Nanobody variants against FAD assembly factor SdhE

The target is FAD assembly factor SdhE from a Rhodospirillaceae bacterium.

Target sequence: MDDRRKRILYRANHRGMTETDRLLGGFADAHLDAMTGPELDEFELLLDQGDNELLSWILADAPDNPDFAGNLVLKRIIAFKNNL

Starting nanobody and initial baseline, numbered sequentially: QVQLQESGGGLVQAGGSLRLSCAASGTTSSVIYEGWYRQAPGKERELVAGILNEERAIYADSVKGRFTISRDNAKNTVYLQMNSLKPEDTAVYYCAVLLRDEGDSSSLYLYWGQGTQVTVSS

Structure prediction before any mutation:
């Protein structure tokens, strides 16, 4: 696993909130290695957001911020949550 | 084994009210989130309202001011009070519960009810 993916994996698993650690970290554990460069870009944008915003979007099945309406990694994380 | 039982759906006139209940049984785990979702025919399931960590309520914009989510901890039941109902609120309503396993801190479990129909006539 390259250094970029290692950092993303670390950030996804160390959010400081148990719920986001498990949702984002669990998703990254399962899918990160196969992601393309553009997908890594989209995941990094999500990881820059606060935990309260991310958790509310994932639980609501949609972001409330239109800048993220087209983020395909967010859609995949939502699907991951819905299949738990 | 966790089981969720929705009740309170039915047929109501526009402008009317219903109260949905979701009773959880069989849980020995910490409840992280309880929510109500709805799905109309041909549409994707959408959030209606949720309670995060038994404290913070969230609402879809389309229901703010009309719907209220609440919890009765003694009955382990979450409620959705739906006022000023519109035909657009017609859907199957599902409750969902996200649990953290206290014995194994690495696991989250998401449970869904079987759904209750709400039909709002014009």

Every structure and effect described here is computed, not measured.

What does N53L+L108W do to the binder's affinity for the target? Prediction: Lowers it. In the baseline, N53 in CDR2 grazes target E19, and L108 in CDR3 rests against target R22 and L23. The variant cannot be placed confidently, so crowding by the larger tryptophan is only a guess.

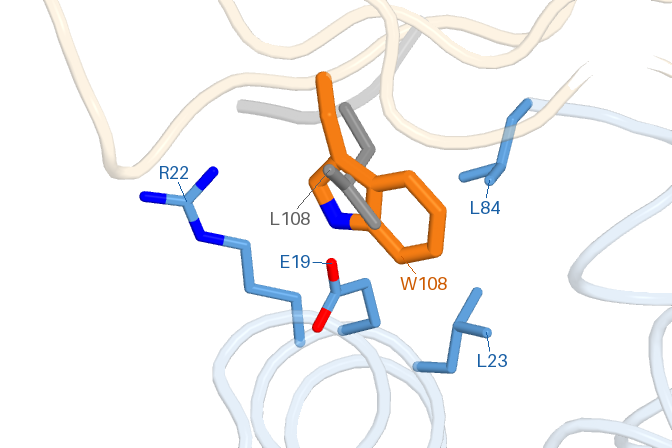
L108W overlaid on the earlier pose near target E19, R22, L23 and L84, with the old side chain gray, the new orange and target residues blue. Dashes in these pictures mark polar contacts in a single prediction; a bond that most other predictions lack is treated as absent in the text.

Is binding impaired by R100T+L108G? Prediction: Yes, impaired. R100 in CDR3 lies against target R22, an awkward pairing of positive charges. Threonine removes that charge, but glycine strips away the side chain covering target R22 and L23. No reliable pose emerges to separate the effects.

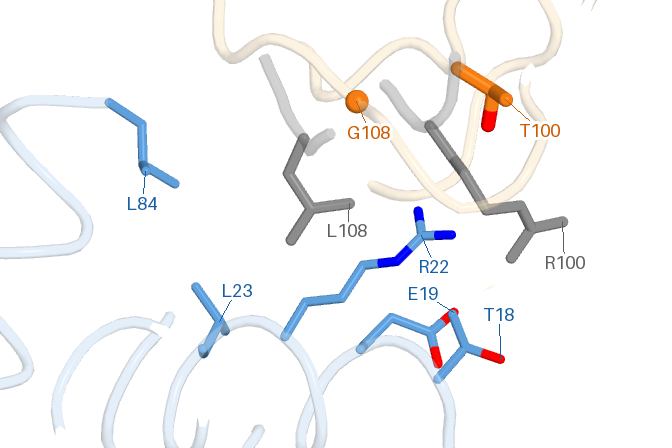
L108G+R100T overlaid on the earlier pose near target T18, E19, R22 and L23.

What is the net effect of Y33F+S105D on binding? Prediction: A net gain, making this the baseline. Position 33 in CDR1 still leans on target L59, and 105 in CDR3 keeps its backbone hydrogen bond to target R22. Losing a hydroxyl beside leucine or adding an acid near arginine could help, but the unchanged contacts do not say which.

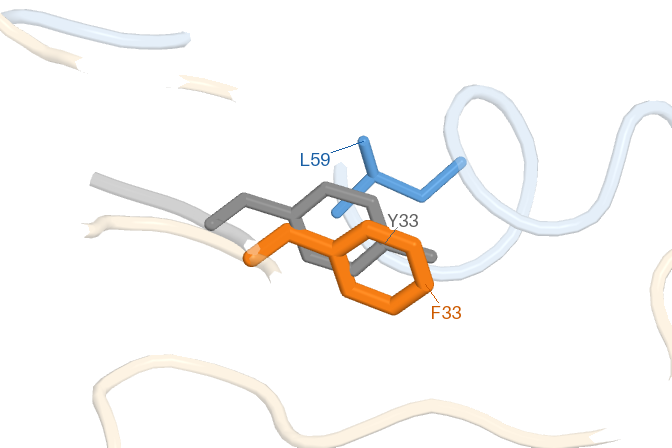
Y33F beside target L59.

How does F33N+S106V affect affinity? Prediction: It falls sharply. Small, polar asparagine replaces the ring lying on target L59, while valine replaces a CDR3 serine that skims target T18 and R22. Lost hydrophobic contact is a plausible cause, though the pose is uncertain and either change could be responsible.

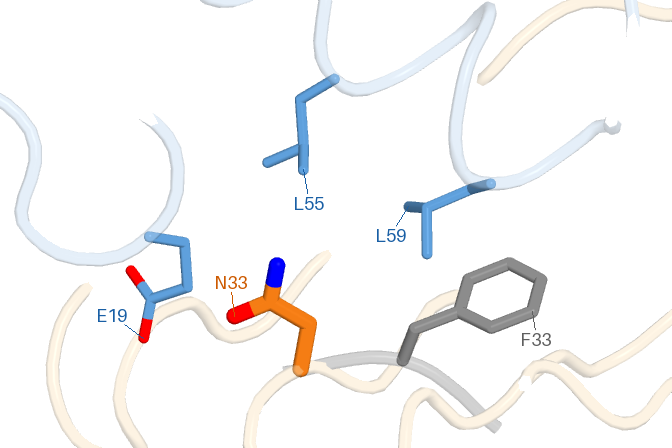
F33N near target E19, L55 and L59.

Does N53R impair binding? Prediction: Not at all; it is enhanced, and R53 joins the baseline. Where asparagine hardly reached target E19, arginine forms a salt bridge with it and also contacts target M17. A long, positive side chain appears well suited to this exposed acid.

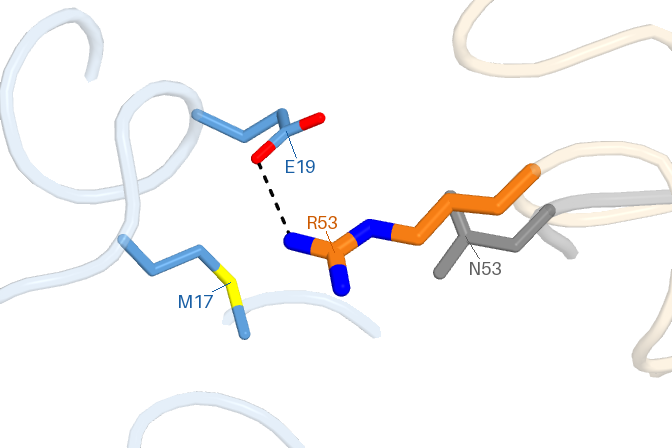
N53R with target M17 and E19.

Where does L52Y+R56F leave binding? Prediction: At a net loss. In CDR2, tyrosine keeps leucine's contact with target L55, adds L59 and hydrogen-bonds to target E19. However, F56 finds no stable partner where arginine brushed target N52 and S56. The binder also loses R53's contact with M17 and D105's bond to R22, which may outweigh the additions.

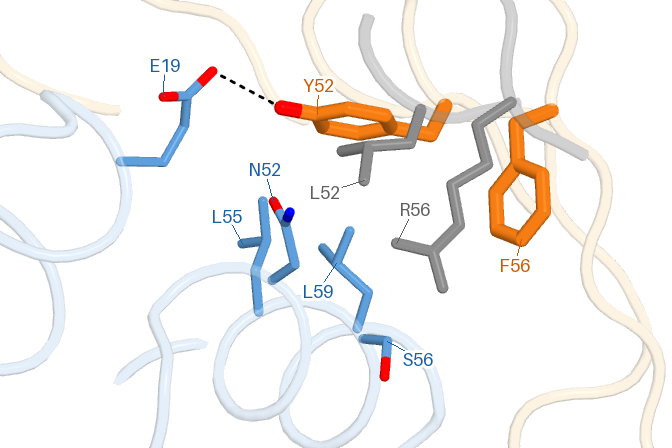
L52Y+R56F among target E19, N52, L55, S56 and L59.

What does L98V do to affinity? Prediction: Lowers it greatly, leaving no dependable pose. L98 in CDR3 only brushes target L59 and L84, so its contacts do not explain a loss this large. Perhaps leucine supports the loop's shape in a way the shorter valine cannot.

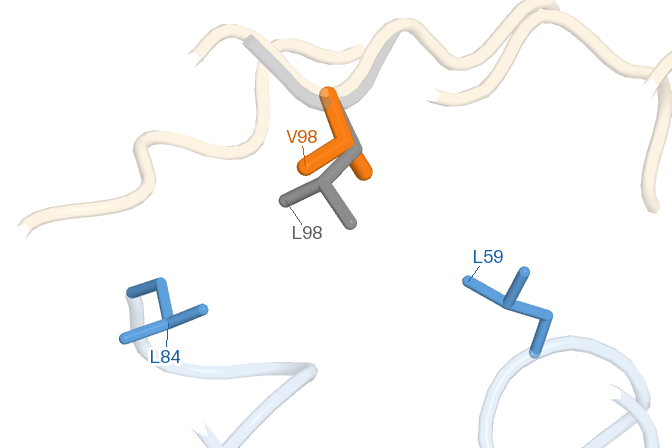
L98V overlaid on the earlier pose near target L59 and L84.

Is binding harmed by L108I+L110R? Prediction: Yes, severely. These CDR3 leucines cover target R22 and L23, and target K81, N82 and L84, respectively. Isoleucine alters the shape of one, and arginine brings positive charge toward K81 at the other. Either might disrupt the fit, but the variant's placement is too uncertain to tell.

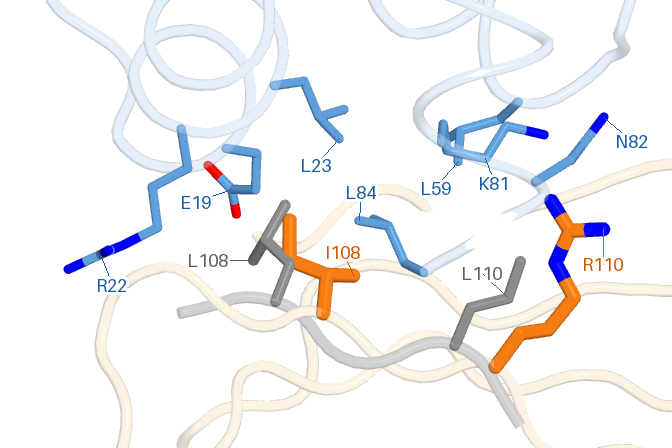
L108I+L110R near target R22, L23, K81, N82 and L84.

What is the net effect of L52I+R100L? Prediction: Stronger binding, and both changes are carried forward. Position 52 shifts from target L55 to target S56 and L59. L100 keeps arginine's contact with target T18 without placing positive charge near R22. Better packing or less repulsion may account for the gain, which comes despite D105 losing its backbone bond to R22.

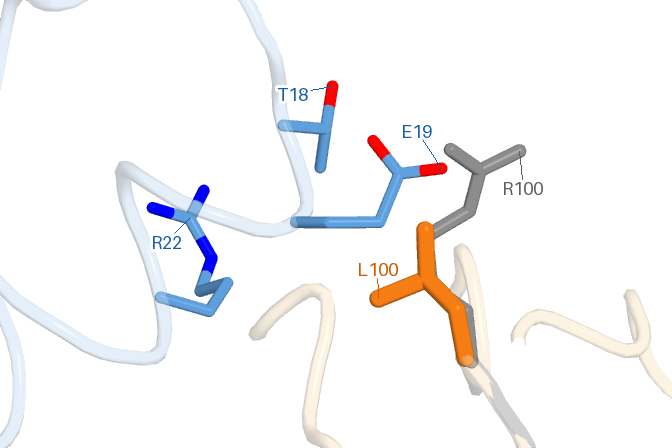
R100L beside target T18, E19 and R22.

What happens to affinity with L100N? Prediction: It drops. Asparagine gives up leucine's packing on target T18 and instead touches and hydrogen-bonds to target R22. The nonpolar contact seems worth more here, perhaps because an exposed hydrogen bond must compete with water.

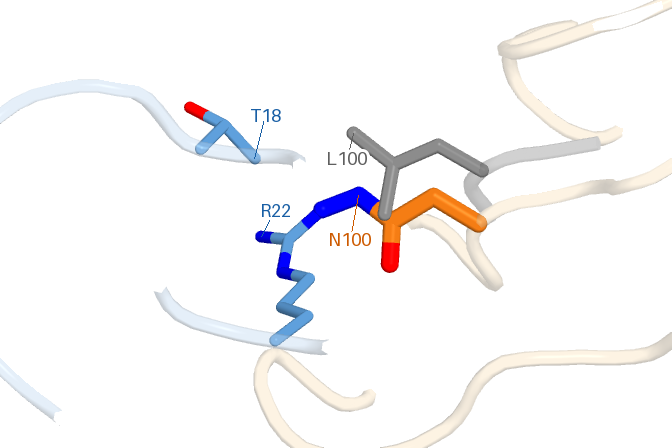
L100N with target T18 and R22.

Does L98I+L110I weaken binding? Prediction: Yes, it does. I98 settles against target K81, where leucine lightly touched target L59 and L84, and D105 regains its bond to R22. I110 keeps target L84 but loses N82. Branching closer to the backbone may fit poorly at either position.

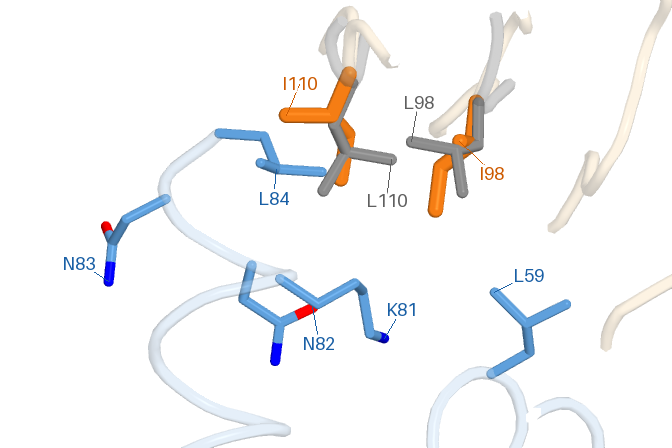
L110I+L98I near target L59, K81, N82 and L84.

What is the net effect of S106E on binding? Prediction: Essentially none, so the baseline keeps serine. Its backbone hydrogen bond to target R22 gives way to glancing contacts with target T18 and R22. Glutamate forms no salt bridge, suggesting that merely being near an arginine is not enough.

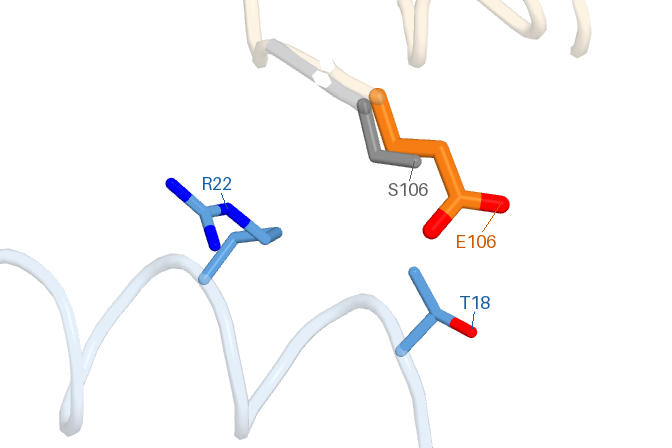
S106E near target T18 and R22.

What does I52Y+L108F do to affinity? Prediction: Lowers it. Y52 trades target S56 and L59 for L55 and E19, hydrogen-bonding to the latter. F108 keeps target R22 and L23 and adds T18 and E19, but loses L84. D105 recovers its bond to R22, while framework Y37 loses one to target K81. The rings may draw the binder away from the target's C-terminal end.

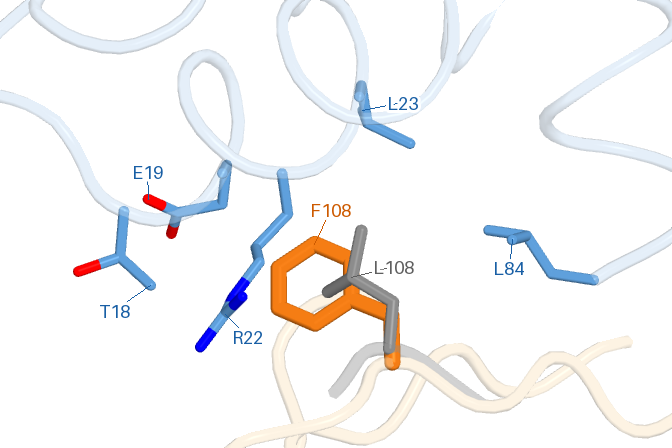
L108F among target T18, E19, R22, L23 and L84.

Is binding impaired by I52L? Prediction: Yes, impaired. Isoleucine sits against target S56 and L59, whereas the restored leucine only skims target L55 and L59. The two are equal in size, so shape is the likely difference, and L52I probably contributed to the earlier paired gain.

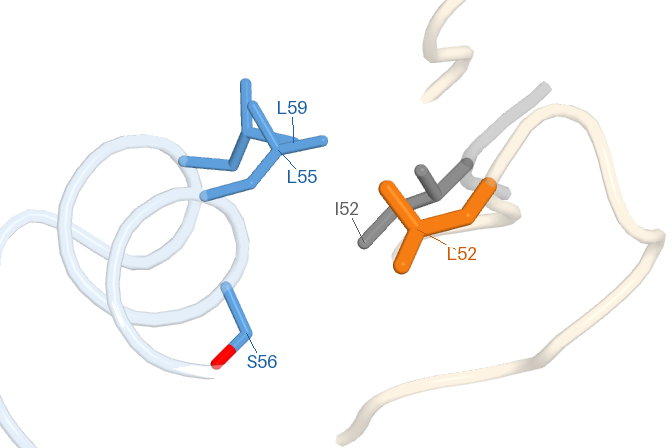
I52L near target L55, S56 and L59.

Where does I32N+R56T leave binding? Prediction: About where it was, and the baseline stands. In CDR1, N32 retains isoleucine's contact with target E19 and adds a hydrogen bond, while T56 loses arginine's faint touch on target S56. Framework R45 gains a salt bridge to target D61 and a hydrogen bond to N82, but Y37 loses its bond to K81. These shifts may cancel out.

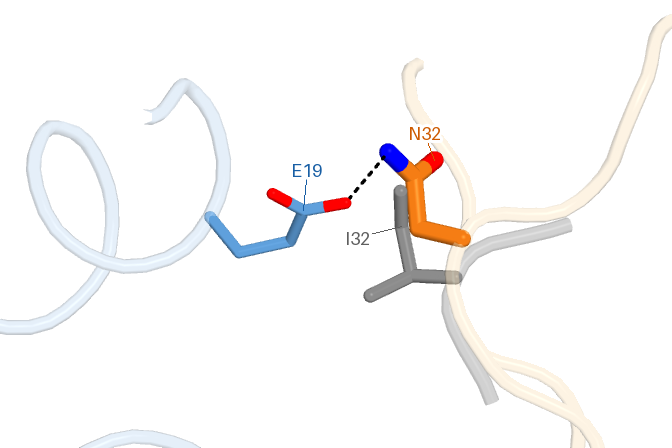
I32N beside target E19.

How does I32L affect affinity? Prediction: It rises, and this variant becomes the baseline. Leucine keeps target E19 and also reaches target L59, which F33 releases. Y37 gains a hydrogen bond to target N82, framework L47 meets target D61, and I52 meets target A60. A small change in shape seems to reseat the binder more snugly.

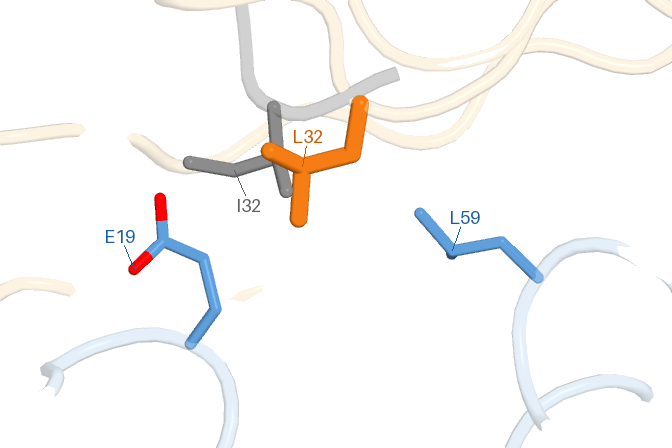
I32L with target E19 and L59.

Does L32F+L108W impair binding? Prediction: Yes, greatly. F32 keeps target E19 but swaps L59 for L55, and W108 adds E19 to leucine's contacts with target R22, L23 and L84. F33 returns to L59, and Y37 bonds to that residue's backbone while losing target D61 and K81. The added bulk may push the framework out of position.

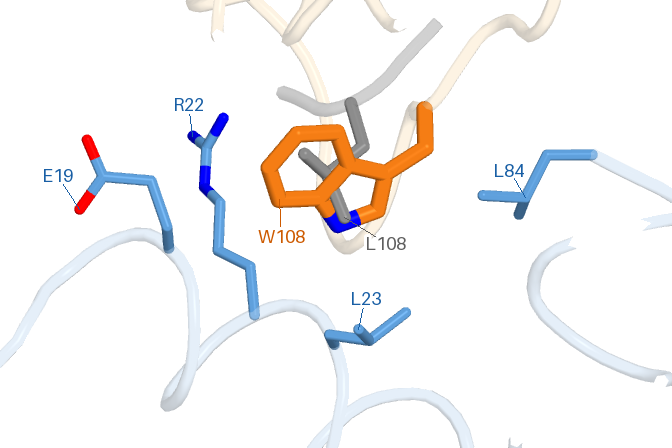
L108W among target E19, R22, L23 and L84.

What is the net effect of I52H+L110I on binding? Prediction: A large net loss. Polar histidine replaces the isoleucine lying on target L59 and A60, and isoleucine replaces the leucine on target N82 and L84. Histidine may suit that nonpolar patch poorly, but without a trustworthy pose neither change can be singled out.

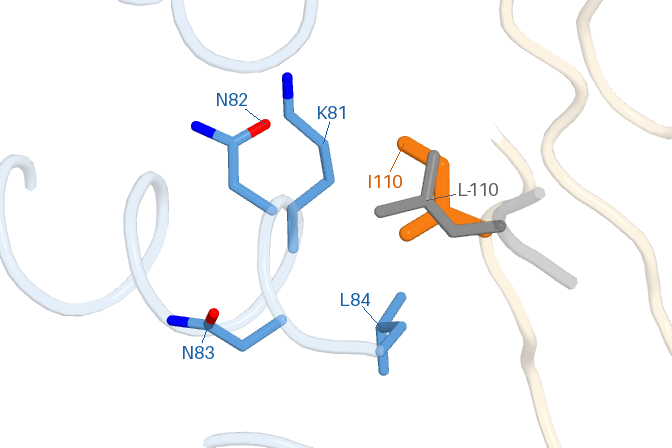
L110I near target K81, N82, N83 and L84.

What does T28I do to affinity? Prediction: Nothing meaningful; it holds steady, and the baseline keeps threonine. Neither residue at this CDR1 position makes lasting contact with the target, so the extra hydrophobic surface apparently has nothing to cover.

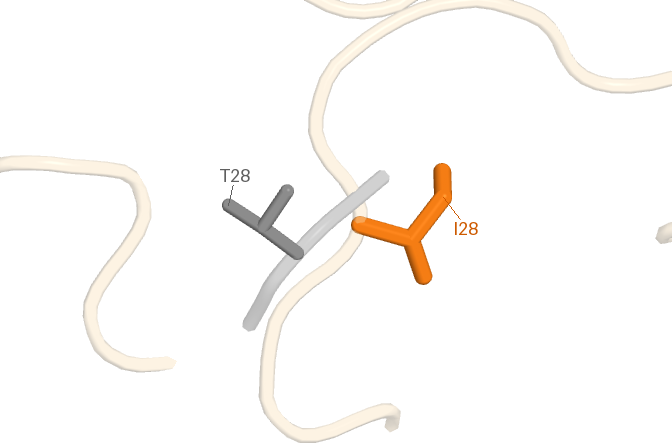
T28I, with no target residue close enough to draw.

The best design overall carries I32L+Y33F+L52I+N53R+R100L+S105D. It has a confidently modelled interface and is predicted to bind far better than the starting nanobody.

Final sequence: QVQLQESGGGLVQAGGSLRLSCAASGTTSSVLFEGWYRQAPGKERELVAGIIREERAIYADSVKGRFTISRDNAKNTVYLQMNSLKPEDTAVYYCAVLLLDEGDDSSLYLYWGQGTQVTVSS

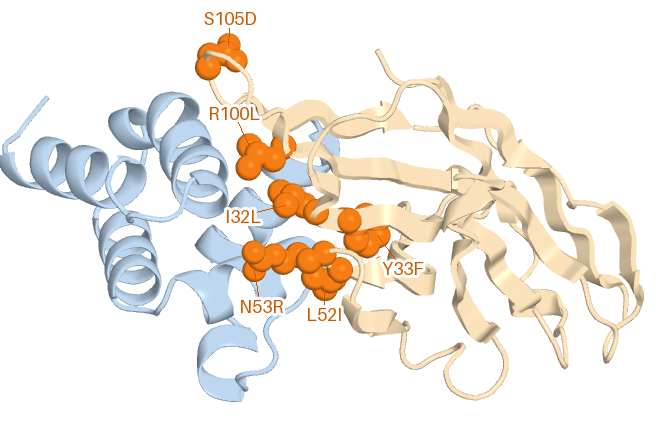
The final complex, with the target pale blue, the binder pale orange and side chains that differ from the start as orange spheres.

Against this target, the predictions favor medium-sized hydrophobic side chains of the right shape: binder L32 on target E19 and L59, I52 on L59 and A60, L98 on K81, L100 on T18 and E19, L108 on R22, L23 and L84, and L110 on N82 and L84. The evidence for L108 and L110 comes only from paired changes. Around these, the favored design has R53 forming a salt bridge with target E19, and the backbone at 105 and 106 bonding to target R22. Its framework matters too, with Y37 hydrogen-bonding to target D61, K81 and N82, and L47 resting on A60 and D61.

The predictions argue against valine at binder position 98, asparagine at 100 and leucine at 52. Aromatic rings at 32, 52 or 108 also appear only in variants that fare worse, though always alongside another change. An added hydrogen bond or a larger side chain is not enough by itself; the models favor changes that preserve the fit across the whole interface.